# Nanobody edits against UPF0102 protein BN1012_Phect1606

The target is UPF0102 protein BN1012_Phect1606 from Pseudomonadota.

Target sequence: MSNKRQAAETRGRRAESLAAWLLRFKGYRIIAARLRTPLGEIDLVAKRGKLIVIVEVKARANVNEAMAAVSVRQQQRLAAAAGWLPSWKPELAECDIRFDVIAMAPGRWPQHIQNAWISN

Starting nanobody, numbered sequentially along the chain: EVQLVESGGGVVQPGRSLRLSCAASGFLLSDSIMHWVRQAPGKGLEWIGNIPSPSNINYNPSLKSLVTISRDDSTNTLYLQMNSLRAEDTAIYYCARLYYNRKGYYRLYWGKGTLVTVSS

Here is the predicted structure of the unmutated complex.
Amino acid sequence: MSNKRQAAETRGRRAESLAAWLLRFKGYRIIAARLRTPLGEIDLVAKRGKLIVIVEVKARANVNEAMAAVSVRQQQRLAAAAGWLPSWKPELAECDIRFDVIAMAPGRWPQHIQNAWISN
Amino acid sequence: EVQLVESGGGVVQPGRSLRLSCAASGFLLSDSIMHWVRQAPGKGLEWIGNIPSPSNINYNPSLKSLVTISRDDSTNTLYLQMNSLRAEDTAIYYCARLYYNRKGYYRLYWGKGTLVTVSS
């Protein structure tokens, strides 16, 4: 394993930790981080009441770049994860679901983009 | 009124194939992301796959070789083809719709399910 890959993994974990902290201050409970699903990994899953938020954390300089970093394929993967959630925790079958992006940039406060893309 | 009605279940011999249908009314399948999910007796829910578009179909990797999801937009019907059925495929099979509601959230809407029994 290269030192570059280990450093990138550490930076990703730090960004996800900061994003989780931001969500907790906003009243969300983090119910999973780096959650493995049949189609891949979800960065964060948060809950507030009957709302489940599937969160992707992107290290980008601004909102437009963070939104562009979530490809159509990744959006479809996250939609599959939404349908899978009740397989993981049955109580989630009747929750509202929102997809969010948290944009992280060095030296700047995180930007939380709620409802980051509209249903296709 | 939105409705999802699964059909095509029943008793089938091991090694045979079976095609399930999910007839949709009150919305267009082309405007939604549809999922198949099953629940074996005494078990939790198992996500089978989804179909965001006819050219983009995602499967649970553990089931990918055994199932095919398709849809017919002219009859507004979703299909699940299952091959080489085994006793462990005995389950209630549900279709589910991931849709964006007027309050700005996604929700899952579940069909009533159809029972498949694979009798050895």

All structures and binding outcomes here are computed predictions, with no measured affinities behind them.

1. With the starting binder as the reference, what does Y100L in CDR3 do?

Result: Predicted affinity increases, and this mutant becomes the reference. Leucine gives up tyrosine's hydrogen bond to target N115 but still rests against target I118, while binder N101 gains a hydrogen bond to target D96. A compact hydrophobic side chain may suit the nonpolar I118 better.

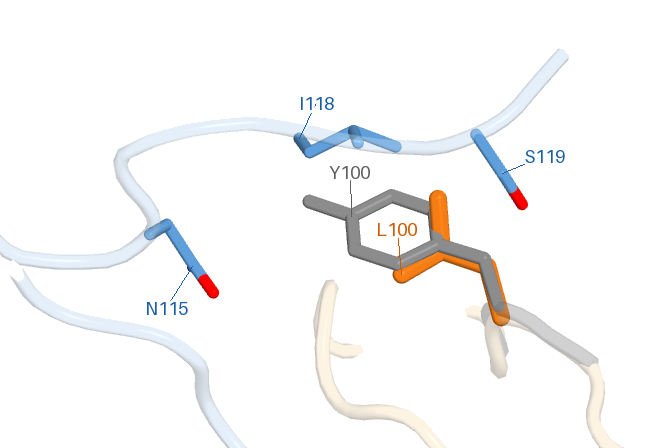
Y100L beside target N115, I118 and S119, with the old side chain gray, the new one orange and target residues blue. Only one of the repeated predictions is pictured each time, with dashes for its possible hydrogen bonds; only those that persist from model to model count as bonds in the text.

2. How do L100K, N101L and G104S fare together in CDR3?

Result: The mutant ranks lower. Lysine loses the contact with target I118, and leucine cannot keep the hydrogen bond to target D96. Serine bonds to target N115, as glycine's backbone did, but binder Y106 and R107 lose hydrogen bonds to the target backbone. Any of these losses could contribute.

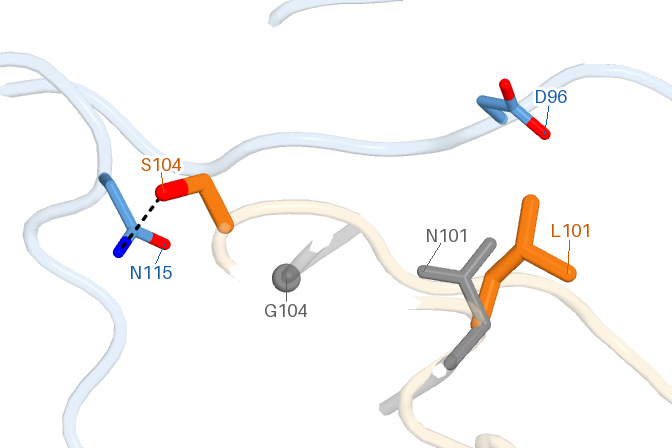
G104S and N101L with target D96 and N115.

3. What follows from P52F and N58D in CDR2, plus N101T?

Result: The mutant ranks higher, and all three edits carry forward. Phenylalanine replaces proline against target Q76. Aspartate keeps the contact with target L39 and adds a salt bridge to target R73, while threonine drops the bond to target D96. The charge pair or the larger ring may help, but neither is isolated.

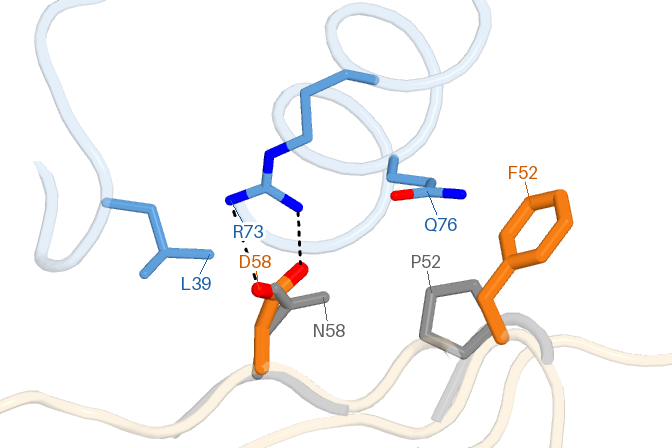
P52F and N58D with target L39, R73 and Q76.

4. What if F52P, D58N and L100Y restore three starting residues?

Result: Predicted affinity decreases sharply. Proline fails to hold target Q76, and neutral asparagine loses the salt bridge to target R73, although tyrosine still meets target I118. The cost may combine those losses with undoing the first mutant's gain.

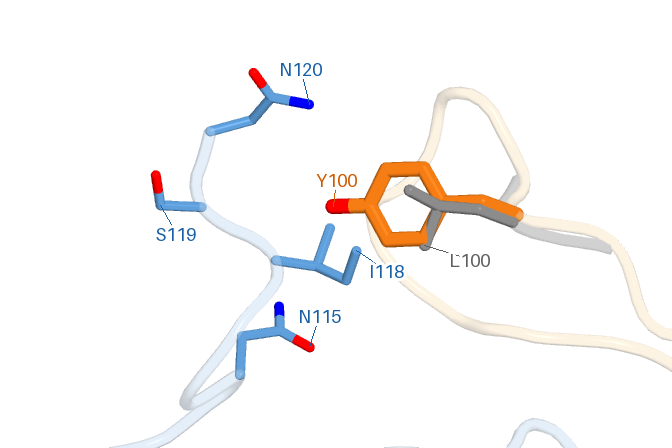
L100Y with target N115, I118, S119 and N120.

5. How does the single CDR3 edit L98Y compare?

Result: It ranks far lower. The reference's leucine lies against target helix residues A79 and A82, whereas the mutant cannot be placed reliably, so its contacts are unknown. Tyrosine's polar hydroxyl may fit poorly into this nonpolar patch.

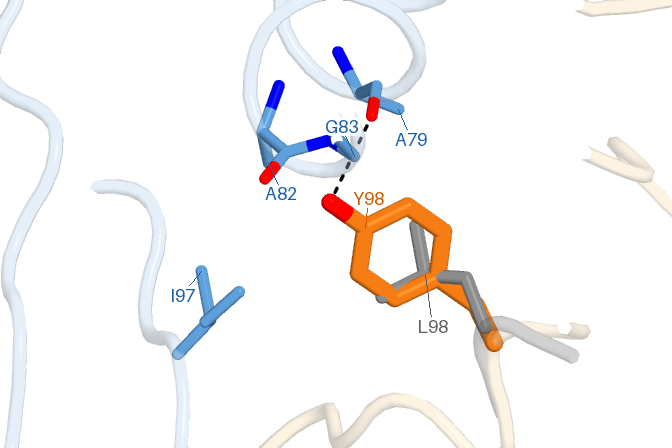
L98Y with target A79, A82, G83 and I97.

6. What is the effect of I33F in CDR1, combined with F52L and Y105K?

Result: Predicted affinity is about unchanged, and the reference stays. Where isoleucine only grazes target A79, phenylalanine reaches target Q76, A79 and A80, and leucine preserves position 52's contact with Q76. Lysine keeps target L51 and D96 but loses R98, and binder W47 and N60 also shed contacts. Gains and losses may cancel.

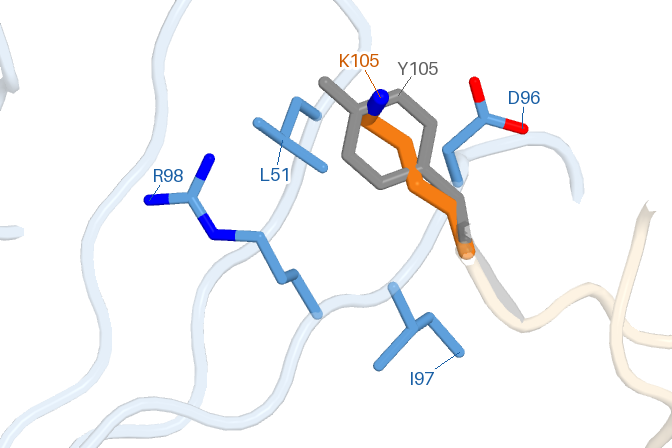
Y105K with target L51, D96, I97 and R98.

7. Where does a mutant with F52L, D58N and Y105L rank?

Result: It ranks about level and is not adopted. The leucines retain the aromatic residues' contacts, one with target Q76 and the other with target L51, D96 and R98. Asparagine loses the salt bridge to target R73, which suggests that this pairing is dispensable here.

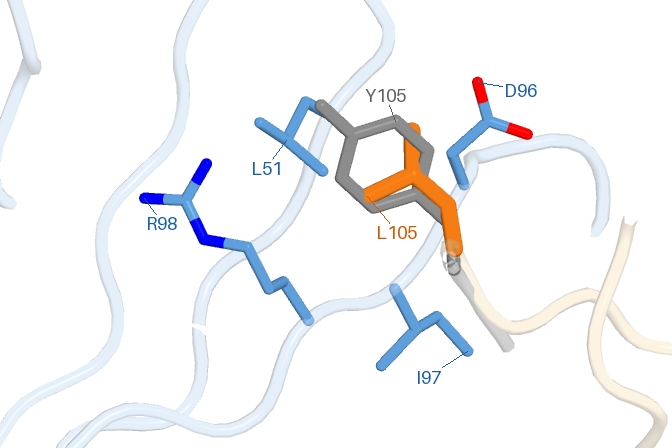
Y105L with target L51, D96, I97 and R98.

8. What happens when CDR3 takes Y105N, Y106M and L108N?

Result: There is a large decrease in predicted affinity, and no dependable binding arrangement emerges. In the reference, binder Y105 and Y106 cover target strand residues, including L51, I97 and F99, while binder L108 meets target G83 and P86. Removing so much hydrophobic surface may undermine the interface, though no single edit can be blamed.

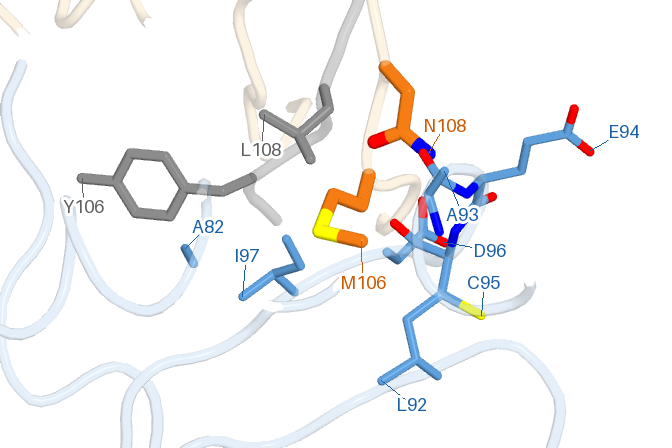
Y106M and L108N, overlaid on the reference pose, with target A82 and L92 through I97.

9. How does the binder respond to I33V, Y105F and Y106T?

Result: It ranks far lower. Valine makes no lasting contact, and phenylalanine preserves position 105's contacts. Threonine keeps the backbone hydrogen bond to target I97 but no longer reaches target F99. The binder shifts, losing contacts with target P38, A80 and A82, perhaps because the ring at 106 helps seat it.

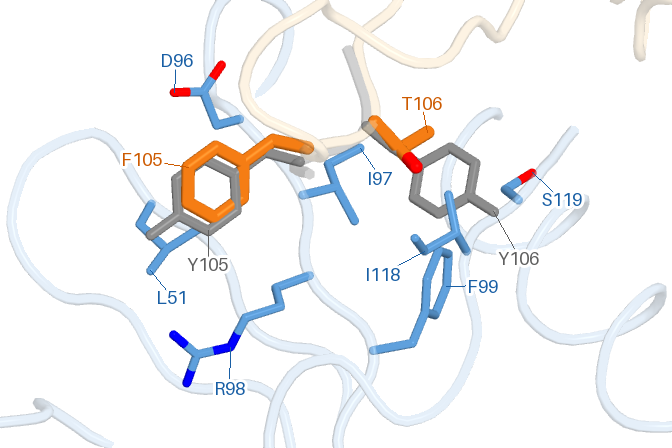
Y106T and Y105F with target L51, D96 through F99, I118 and S119.

10. What do N56T, D58N and R107G do together?

Result: Predicted affinity decreases greatly, and the mutant's placement is uncertain. In the reference, binder N56 touches target Q76, while binder D58 and R107 form salt bridges with target R73 and D96. Since mutant 7 tolerates D58N, the other edits are likelier causes; glycine both removes a charge and makes the backbone more flexible.

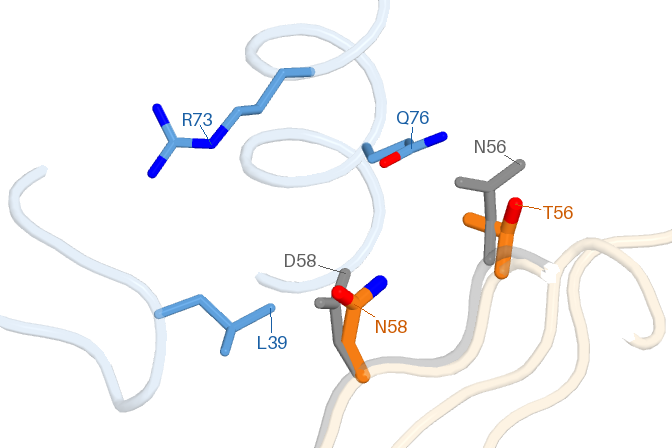
D58N and N56T with target L39, R73 and Q76.

11. What does Y105L do alone?

Result: The ranking is essentially unchanged, so the reference stays. Leucine lies against target L51, D96 and R98 just as tyrosine does, suggesting that this position needs neither a ring nor a hydroxyl.

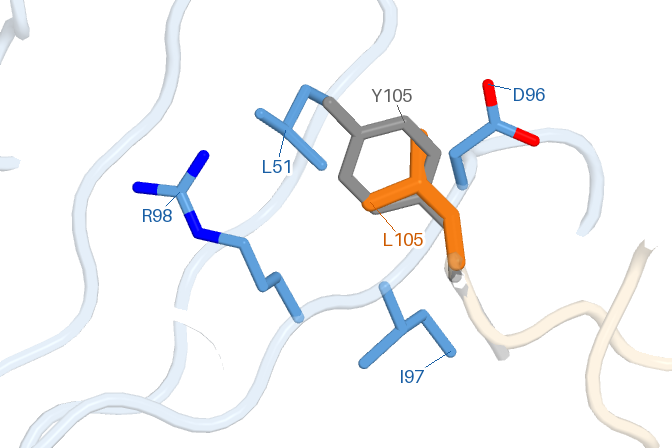
Y105L beside target L51, D96, I97 and R98.

12. How does the combination of I33V, L100W and Y106V fare?

Result: The mutant ranks much lower. Position 33 loses only a marginal contact, tryptophan still meets target I118, and binder V106 keeps the backbone bond to target I97 and its packing with I97 and F99. The contacts do not explain the drop, though extra bulk at 100 or reduced bulk at 106 could matter.

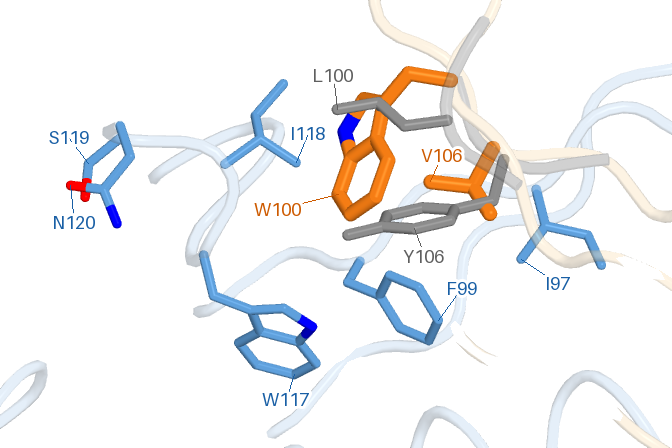
Y106V and L100W with target I97, F99 and W117 through N120.

13. What comes of combining I33L, L98F and Y105L?

Result: Predicted affinity increases, making this mutant the reference. Binder L33 settles against target A79, and F98 keeps target A79 and A82 while also reaching target F99. Binder L105 retains tyrosine's contacts, although some contacts with target A80 and P38 disappear elsewhere. Because Y105L alone is neutral, fuller hydrophobic packing at 33, 98 or both is the likelier explanation.

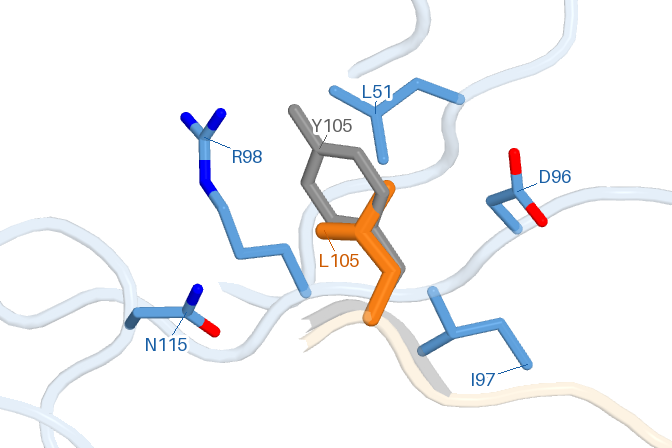
Y105L with target L51, D96, I97, R98 and N115.

14. What does L108H in CDR3 do?

Result: Predicted affinity decreases steeply. Leucine sits against target G83 and P86, whereas histidine meets target N120 with the binder in a different pose. A polar ring appears unable to replace leucine on this stretch of helix.

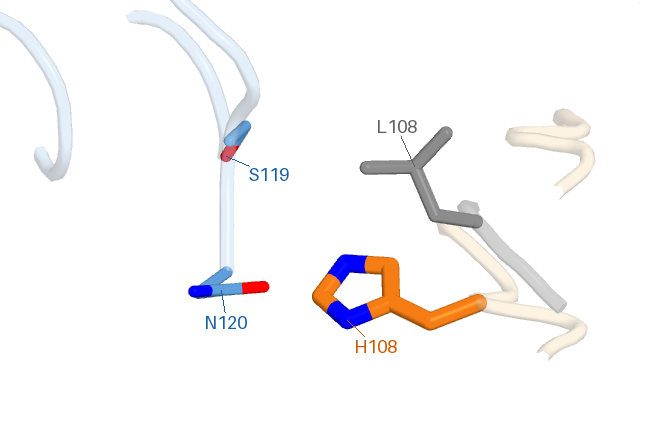
L108H with target S119 and N120, the reference binder overlaid on the mutant's pose.

15. Where do L33F, L100N and R107K place the binder?

Result: It ranks lower. Phenylalanine extends from target A79 to Q76 and A80, but asparagine only brushes target I118. Lysine keeps the salt bridge to target D96 without arginine's packing there or its hydrogen bond to the backbone of target E94. These losses, along with others at target Q76, N115 and L51, may outweigh the added contacts.

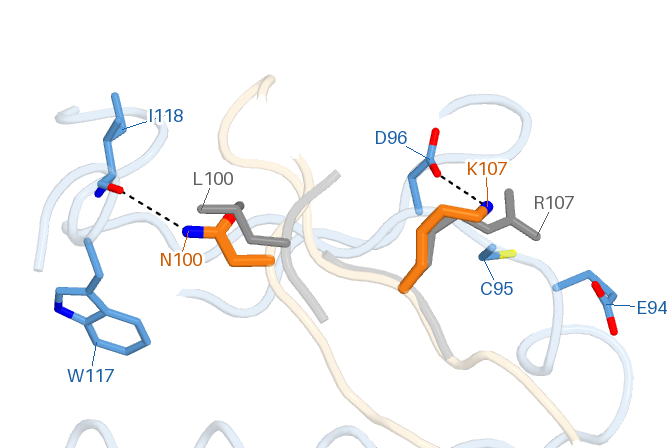
R107K and L100N with target E94, C95, D96, W117 and I118.

16. What is the effect of L28T, P54N and K103S, one in each CDR?

Result: Predicted affinity holds about steady, and the edits are not kept. None of the original residues has a stable target contact, and among the replacements only N54 skims target Q76. These binder positions seem peripheral.

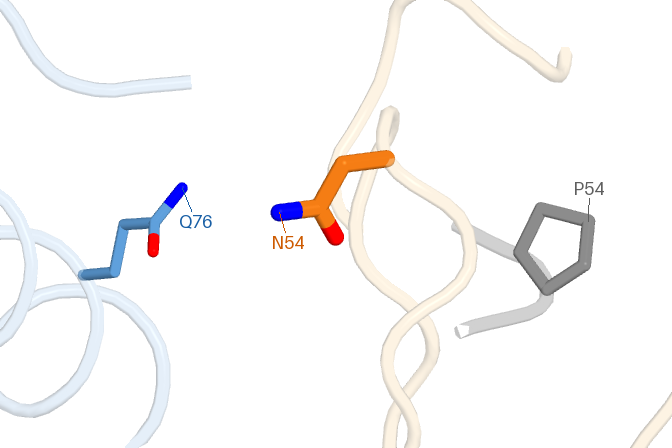
P54N with target Q76, the reference binder overlaid on the mutant's pose.

17. How do L33I, D58N and K103R compare with the reference?

Result: Together they decrease predicted affinity. Isoleucine nearly loses target A79, while asparagine, like aspartate, touches target L39. Arginine adds a salt bridge to target D96, which is not enough to maintain the ranking. Looser packing at 33 is a plausible cause, but it is not isolated.

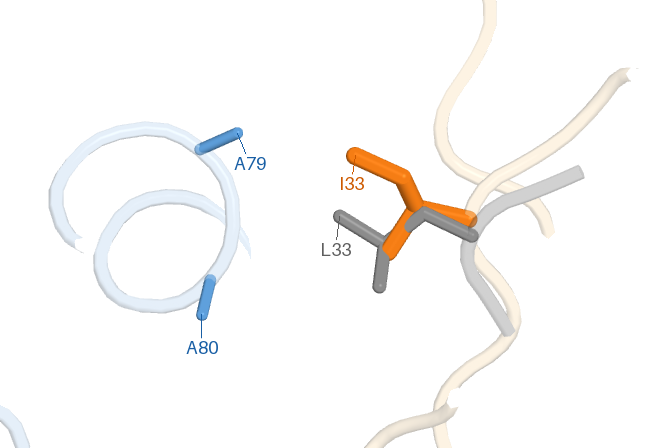
L33I with target A79 and A80.

18. What happens with F98Y, Y106F and R107K?

Result: The mutant ranks far lower. The binder shifts, and its residue 98 trades target A79, A82 and F99 for I97. Binder F106 lacks the backbone bond to target I97, and lysine loses arginine's hold on target E94 and D96. As in mutant 5, a hydroxyl at 98 may be unwelcome, though the other edits could contribute.

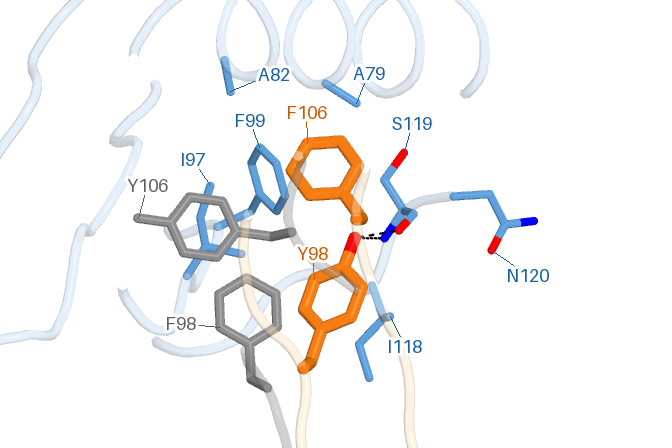
Y106F and F98Y with target A79, A82, I97, F99 and I118 through N120, the reference binder overlaid on the mutant's pose.

19. What does D58L in CDR2 do?

Result: Predicted affinity decreases. Both side chains touch target L39, and this reference shows no steady salt bridge to target R73, so the contacts leave the result unexplained. A polar or negative residue may suit the surroundings better.

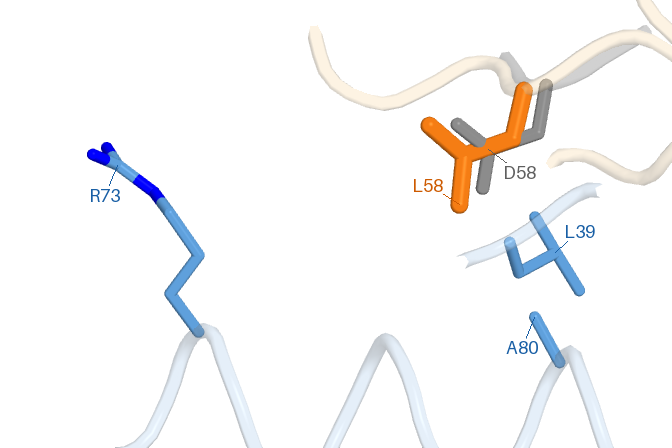
D58L with target L39, R73 and A80.

The best design overall is mutant 13, which carries I33L, P52F, N58D, L98F, Y100L, N101T and Y105L. It ranks far higher than the start, and its interface is predicted with confidence.

Final sequence: EVQLVESGGGVVQPGRSLRLSCAASGFLLSDSLMHWVRQAPGKGLEWIGNIFSPSNIDYNPSLKSLVTISRDDSTNTLYLQMNSLRAEDTAIYYCARFYLTRKGLYRLYWGKGTLVTVSS

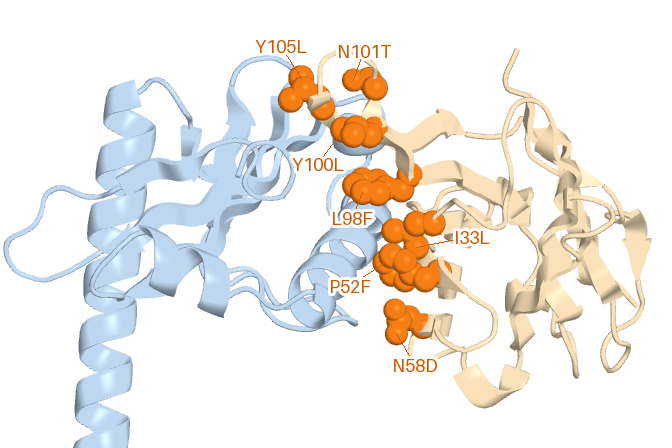
The final complex, with the target pale blue, the binder pale orange and side chains that differ from the start as orange spheres.

The predictions favor a binder that covers the target's helix and nearby strand with hydrophobic side chains. On the helix, they favor leucine at binder 33 against target A79, phenylalanine at 98 reaching from target A79 and A82 to F99, and leucine at 108 against target G83 and P86. Binder framework residues L45, W47 and W110 also contact this region, but no edit tests them.

Along the strand, they favor tyrosine at binder 106 on target I97 and F99, and arginine at 107 paired with target D96, although the evidence for both comes from combined edits. Binder 100 does best with leucine against target I118, and 58 with aspartate. Leucine or an aromatic residue appears acceptable at 52 and 105.

The clearest edits to avoid, on these predictions, are tyrosine at binder 98, histidine at 108 and leucine at 58. Combinations that replace Y106 or R107, or put lysine or asparagine at 100, also rank lower.